Interviewer: The target is the head-to-tail stopper from Caudoviricetes: MSKATTIHNATAQALVVDSVGHIVGGGETADITIDAVTYRLIENGSIIVIEQPKPERESDSKTKRASRRSDADEKNGD

The starting design is a nanobody: QVQLVETGGGLVQPGGSLRLSCTASGFSISNQFLTWYRQAPGKQRELVAVIVSILGKSNYTDSVRGRFTISRDNTKNMVYLQMNSLKPEDTAVYYCNVLLSDSWGQGTQVTVSS

Predicted structure:
Amino acid sequence: MSKATTIHNATAQALVVDSVGHIVGGGETADITIDAVTYRLIENGSIIVIEQPKPERESDSKTKRASRRSDADEKNGD
Amino acid sequence: QVQLVETGGGLVQPGGSLRLSCTASGFSISNQFLTWYRQAPGKQRELVAVIVSILGKSNYTDSVRGRFTISRDNTKNMVYLQMNSLKPEDTAVYYCNVLLSDSWGQGTQVTVSS
């Protein structure tokens, strides 16, 4: 199971983003394995986790009873 | 007590070289991630380089990549920054620290000017 996560450096300054020493420039993104260094940066707002594409199984609606209504949640024509 | 002391700064002309030293006392650097930061007048302190283990893996910001080299000597409990091809924009107070520490020493002044 992959643990790679896309993160965004929300600051203007380059940051060491993990325990292996990856540096992400201000405003840039990277795919990393999140660890304790990363979590401290997420906690203080310096790093934002960019979520993976939404799962196809769940509607974007607040209604769970309408799960067959899943075609509104996709851009799969790309 | 735990202390990191930076030395080796000075005045140098553009294109010159300096080697900064950082002496740790009160703890062993062997299992620590060590960094160099710098702060120019009126600017925020910014990352320059990191060395992440005794295996010697290092990384740099783009502004210094290829010109600066971070290294460590665990037996002397020291960290170094070799700075080559210095430019006026490298003028700053340079600090070494353990990664993510907010406790800073006095730093060492580097001035690159004609």
């Amino acid at each position: 199971m992959s643990k790679a996560t896309t993160i965004h450096n929300a600051t203007a300054q380059a940051l060491v983003v993990d325990s292996v020493g990856h540096i992400v420039g201000g405003g840039e993104t990277a795919d990393i394995t999140i660890d304790a260094v990363t979590y401290r940066l997420i906690e203080n707002g310096s790093i934002i986790v960019i979520e993976q594409p939404k799962p196809e199984r769940e509607s974007d609606s607040k209604t769970k009873r309408a799960s067959r209504r899943s075609d509104a949640d996709e851009k799969n024509g790309d | 007590q735990v202390q990191l002391v930076e030395t080796g700064g000075g005045l140098v002309q553009p294109g010159g070289s300096l080697r900064l030293s950082c002496t740790a006392s009160g703890f062993s650097i062997s299992n620590q991630f060590l960094t160099w930061y710098r702060q120019a007048p009126g600017k925020q302190r910014e990352l320059v380089a990191v060395i992440v283990s005794i295996l010697g893996k290092s990384n740099y910001t783009d502004s210094v990549r290829g010109r600066f080299t971070i290294s460590r000597d665990n037996t002397k409990n020291m960290v170094y920054l070799q700075m080559n091809s210095l430019k006026p924009e490298d003028t700053a107070v340079y600090y070494c620290n353990v990664l993510l520490s907010d406790s800073w020493g006095q730093g060492t002044q580097v001035t690159v000017s004609s």

How does it sit?

Designer: Structures and changes in binding alike are computed here, not measured. Numbering runs sequentially along each chain. The binder's Leu47, Val50, Val52, Thr61 and Phe33 cover a target loop from Ala14 to Ile23. Its Gln44 hydrogen-bonds to target Gln13, and its Asn59 to the backbone of Gly21. In CDR3, Leu99 meets target Val16 and Val37, while Leu100 rests against Arg40, on a target helix.

Interviewer: What does the first step, binder leucine 100 to phenylalanine, do?

Designer: It is expected to enhance affinity greatly. Leucine touches only target Arg40, whereas phenylalanine also reaches Val37 and Leu41, and the pose shifts. The flat ring probably covers this largely nonpolar helical patch better. This becomes the parent sequence.

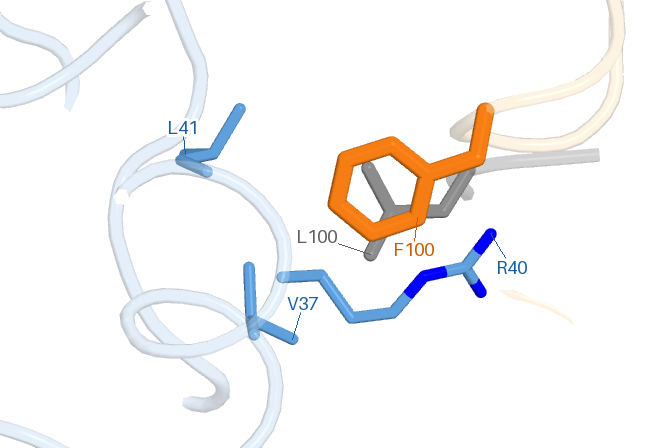
Leucine 100 to phenylalanine beside target Val37, Arg40 and Leu41, with the old side chain gray, the new orange and target residues blue. Dashes in these pictures mark polar contacts in a single prediction; a bond that most other predictions lack is treated as absent in the text.

Interviewer: And leucine 99 to isoleucine with phenylalanine 100 to tyrosine?

Designer: Predicted affinity falls steeply. The original pair touches target Val16 and the helix, but the variant has no reliable placement. This step cannot separate the effects of the altered branching and the added hydroxyl.

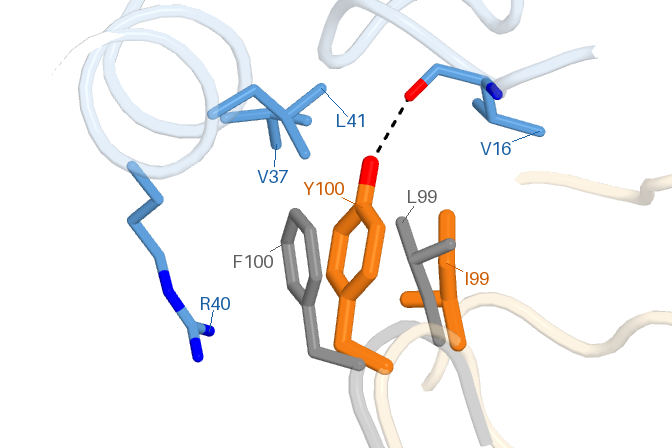
Leucine 99 to isoleucine and phenylalanine 100 to tyrosine, with target Val16, Val37, Arg40 and Leu41.

Interviewer: Phenylalanine 100 to aspartate?

Designer: That is expected to reduce affinity sharply, and no convincing pose remains. Although target Arg40 offers an opposite charge, a short carboxylate probably cannot replace a ring against Val37 and Leu41.

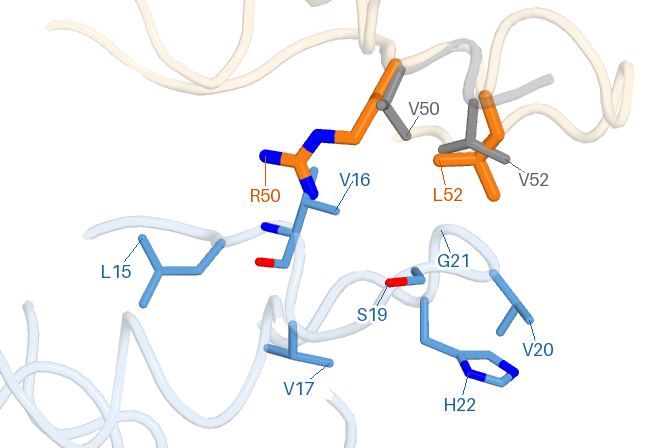
Phenylalanine 100 to aspartate, with target Val37, Arg40 and Leu41.

Interviewer: What about valine 50 to arginine with valine 52 to leucine?

Designer: A large loss of affinity is predicted. Binder Val50 lies against target Val16, and Val52 grazes Ser19 to Gly21. With both replaced, the binding position is uncertain. Bulk or charge may be hard to fit against this loop, though neither edit is isolated.

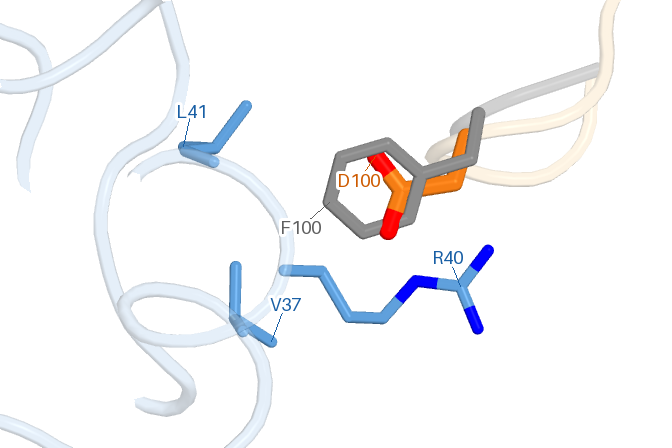
Valine 50 to arginine and valine 52 to leucine, laid onto the earlier pose near target Val16, Ser19, Val20 and Gly21.

Interviewer: In CDR1, phenylalanine 33 to tyrosine?

Designer: The edit is expected to reduce affinity. Both rings touch target Ser19 and Val37, so the contacts do not explain the loss.

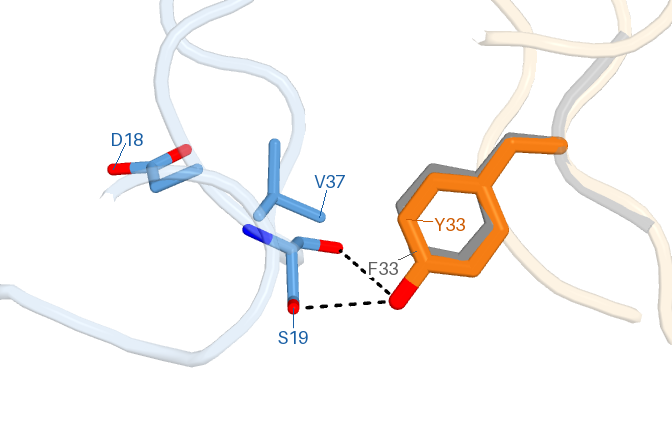
Phenylalanine 33 to tyrosine, with the old binder laid onto the new pose near target Asp18, Ser19 and Val37.

Interviewer: How does phenylalanine 100 to tryptophan fare?

Designer: Modelled affinity is much lower. Tryptophan still meets target Val37, Arg40 and Leu41, so the contacts give no clear cause. Perhaps the larger ring fits them less snugly.

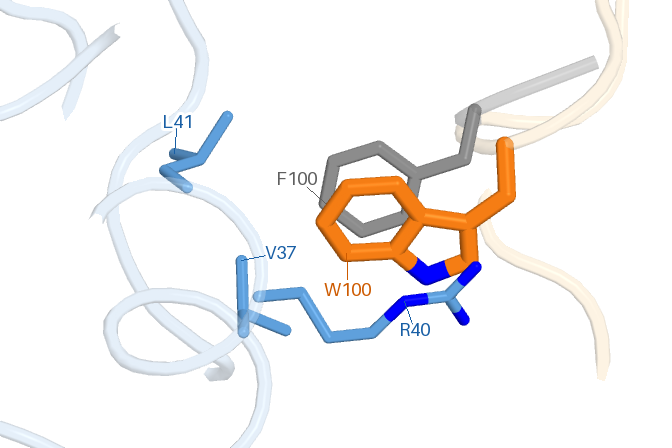
Phenylalanine 100 to tryptophan, with target Val37, Arg40 and Leu41.

Interviewer: Leucine 99 to lysine?

Designer: It is expected to reduce affinity greatly. Leucine sits against target Val16, while the lysine variant finds no dependable pose. Burying a charge beside valine is probably costly.

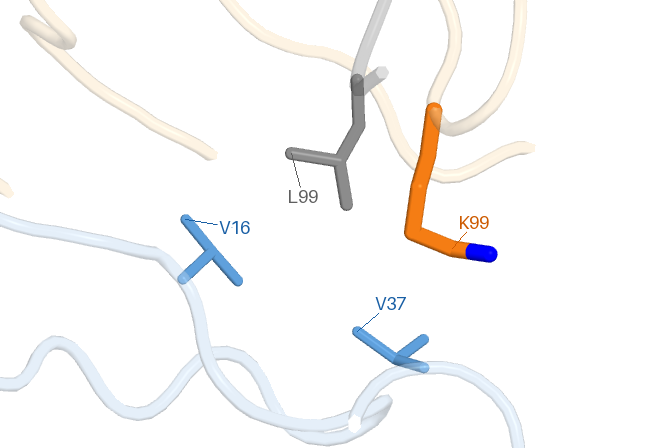
Leucine 99 to lysine, with target Val16 and Val37.

Interviewer: And phenylalanine 100 to threonine?

Designer: Predicted affinity drops far below that of the parent sequence, and the placement becomes unclear. Threonine is small and polar, and probably cannot span target Val37, Arg40 and Leu41 as the ring does.

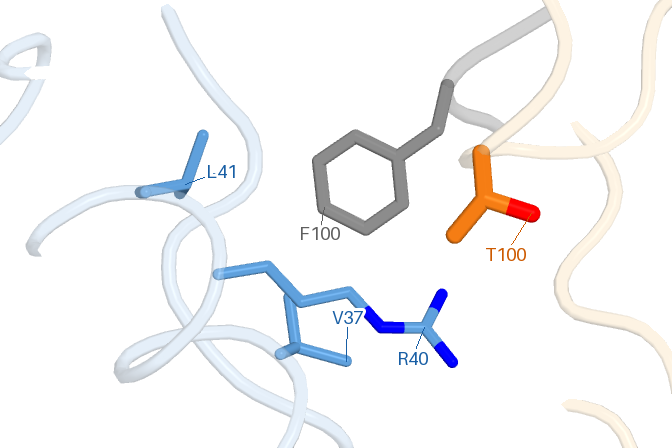
Phenylalanine 100 to threonine, with target Val37, Arg40 and Leu41.

Interviewer: What does leucine 99 to isoleucine do alone?

Designer: Reduced affinity is expected, though the loss is smaller than with tyrosine at 100 as well. Either isomer touches target Val16, so contacts leave this unexplained. Branching nearer the backbone may suit the site less.

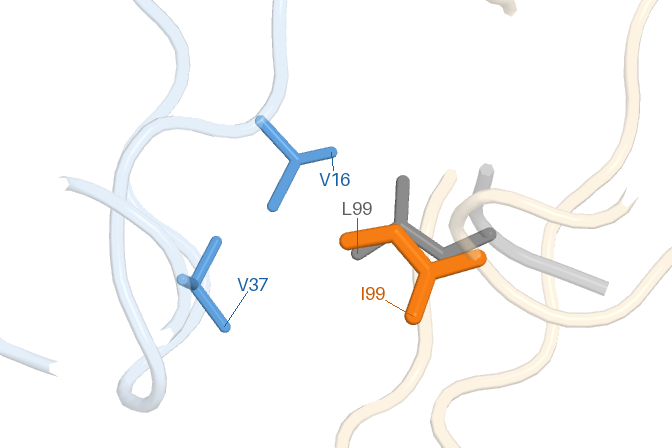
Leucine 99 to isoleucine, with target Val16 and Val37.

Interviewer: Leucine 99 to phenylalanine?

Designer: This is expected to reduce affinity severely. Leucine's contact with target Val16 gives way to an uncertain pose. Being hydrophobic seems insufficient here, and the ring may be too bulky.

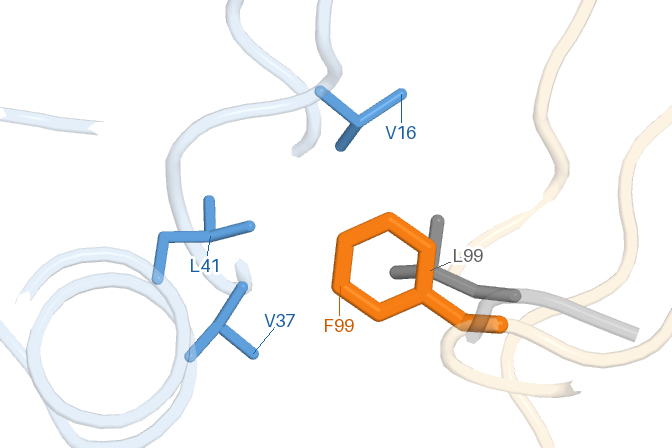
Leucine 99 to phenylalanine, with target Val16, Val37 and Leu41.

Interviewer: In CDR2, lysine 57 to tryptophan?

Designer: The prediction is much weaker binding. Lysine only brushes target Val20, whereas tryptophan settles against it. That does not explain the loss, but it shows that added contact need not help.

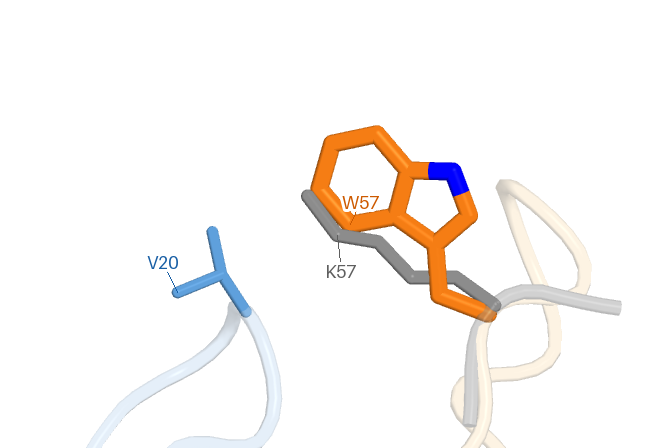
Lysine 57 to tryptophan, with target Val20.

Interviewer: Valine 50 to alanine with phenylalanine 100 to leucine?

Designer: Together they are expected to reduce affinity greatly, leaving no trustworthy pose. Smaller side chains probably cover less of target Val16 and the helix. Leucine at 100 is already disfavored, so alanine's share is unknown.

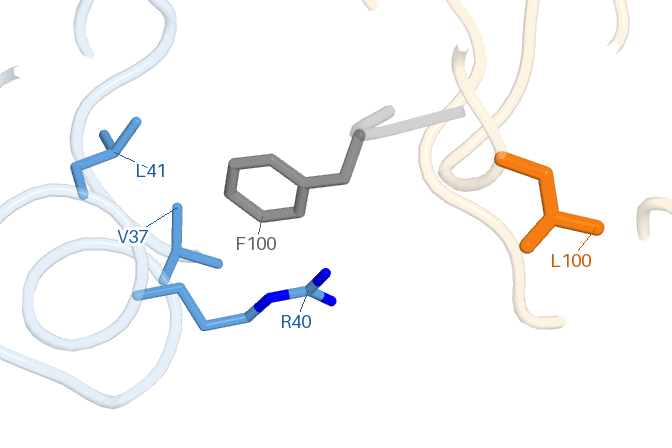
Phenylalanine 100 to leucine, laid onto the earlier pose near target Val37, Arg40 and Leu41.

Interviewer: Serine 28 to threonine?

Designer: Predicted affinity is essentially unchanged. Neither residue keeps a contact with the target. The parent sequence stays, still carrying only the Phe100 edit.

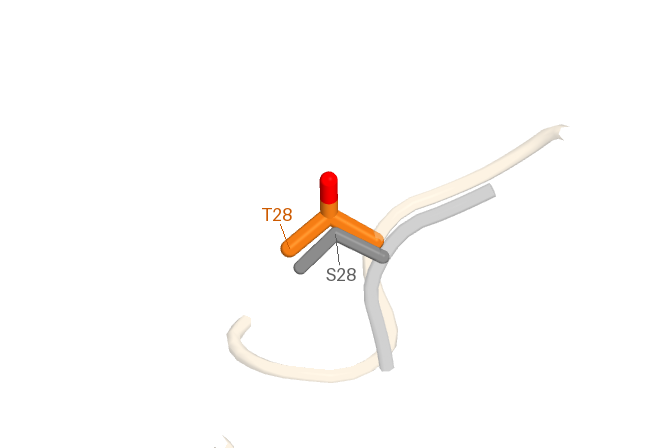
Serine 28 to threonine, with no target residue close enough to draw.

Interviewer: What about phenylalanine 33 to histidine?

Designer: It is expected to enhance affinity. Histidine keeps the contact with target Ser19 and gives up Val37, while binder Val52 now rests on Ser19. A smaller, polar ring may suit the serine's surroundings better. His33 joins the parent sequence.

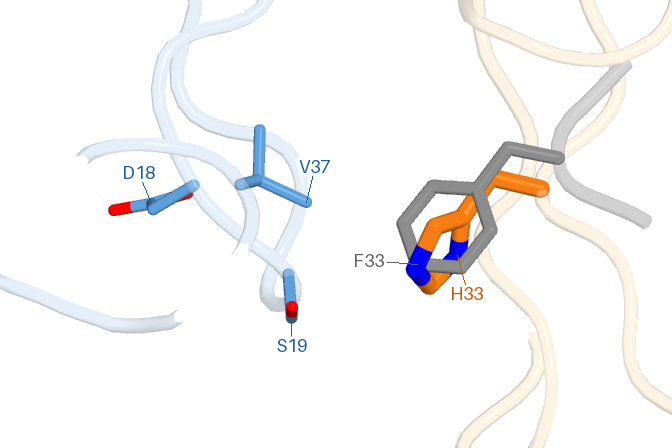
Phenylalanine 33 to histidine, with target Asp18, Ser19 and Val37.

Interviewer: Leucine 34 to methionine with serine 53 to proline?

Designer: Enhanced affinity is expected, and both edits are kept. Neither position holds a lasting target contact, before or after. However, binder His33 gains a hydrogen bond to the backbone of target Ser19, while Val52 loses its contact there. The pair may act indirectly by adjusting the binder's loops, and neither can be credited alone.

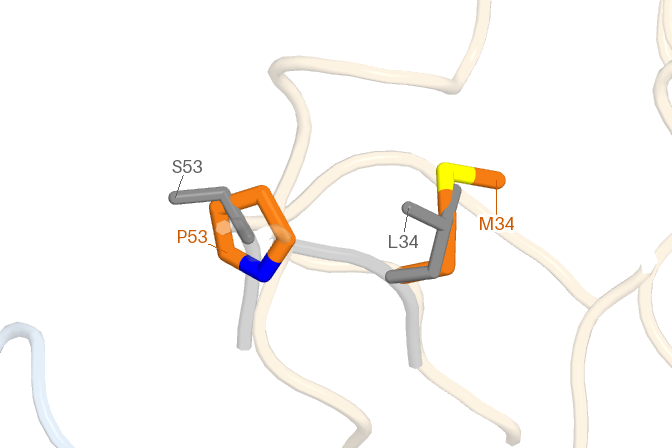
Leucine 34 to methionine and serine 53 to proline, with no target residue close enough to draw.

Interviewer: Asparagine 31 to phenylalanine?

Designer: Affinity is expected to stay about level. Neither side chain engages the target consistently, and the edit is not carried forward.

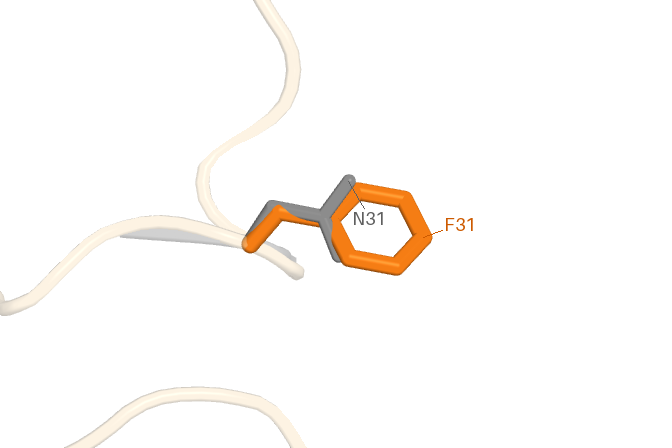
Asparagine 31 to phenylalanine, with no target residue close enough to draw.

Interviewer: And asparagine 59 to valine?

Designer: That is expected to reduce affinity sharply. Asparagine hydrogen-bonds to the backbone of target Gly21 and lies against Ile23. Valine's side chain cannot make that bond, which may be why the variant has no settled pose.

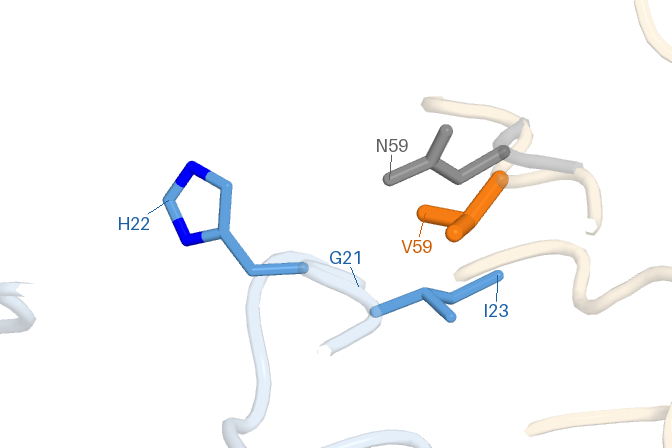
Asparagine 59 to valine, laid onto the earlier pose near target Gly21, His22 and Ile23.

Interviewer: Which design comes out best?

Designer: The one carrying His33, Met34, Pro53 and Phe100, with far higher predicted affinity than the start and a confidently modelled interface: QVQLVETGGGLVQPGGSLRLSCTASGFSISNQHMTWYRQAPGKQRELVAVIVPILGKSNYTDSVRGRFTISRDNTKNMVYLQMNSLKPEDTAVYYCNVLFSDSWGQGTQVTVSS

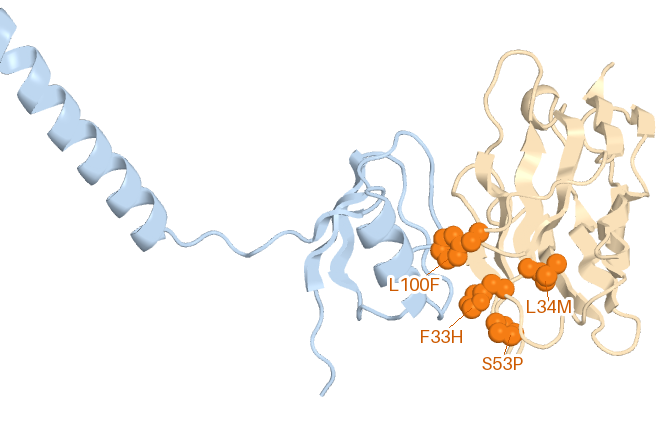
The whole final complex, with the target pale blue, the binder pale orange and side chains that differ from the start as orange spheres.

Interviewer: So what does this target want from a binder?

Designer: On the helical side, the predictions favor phenylalanine at binder position 100, against target Val37, Arg40 and Leu41, and leucine at 99, bridging Val16 and Val37. Shape seems to matter at both, since even close chemical relatives fare worse.

Along the target loop, they favor keeping the binder's aliphatic Leu47, Val50 and Val52 over Leu15, Val16, Val20 and Ile23, although position 47 is never varied. They also favor polar side chains that can bond to the target's backbone, His33 to Ser19 and Asn59 to Gly21, with the Met34 and Pro53 pair as possible indirect support.

They argue against lysine or a ring at 99, small polar residues or tryptophan at 100, tyrosine at 33, tryptophan at 57, arginine at 50 with leucine at 52, and trading the hydrogen-bonding asparagine at 59 for valine.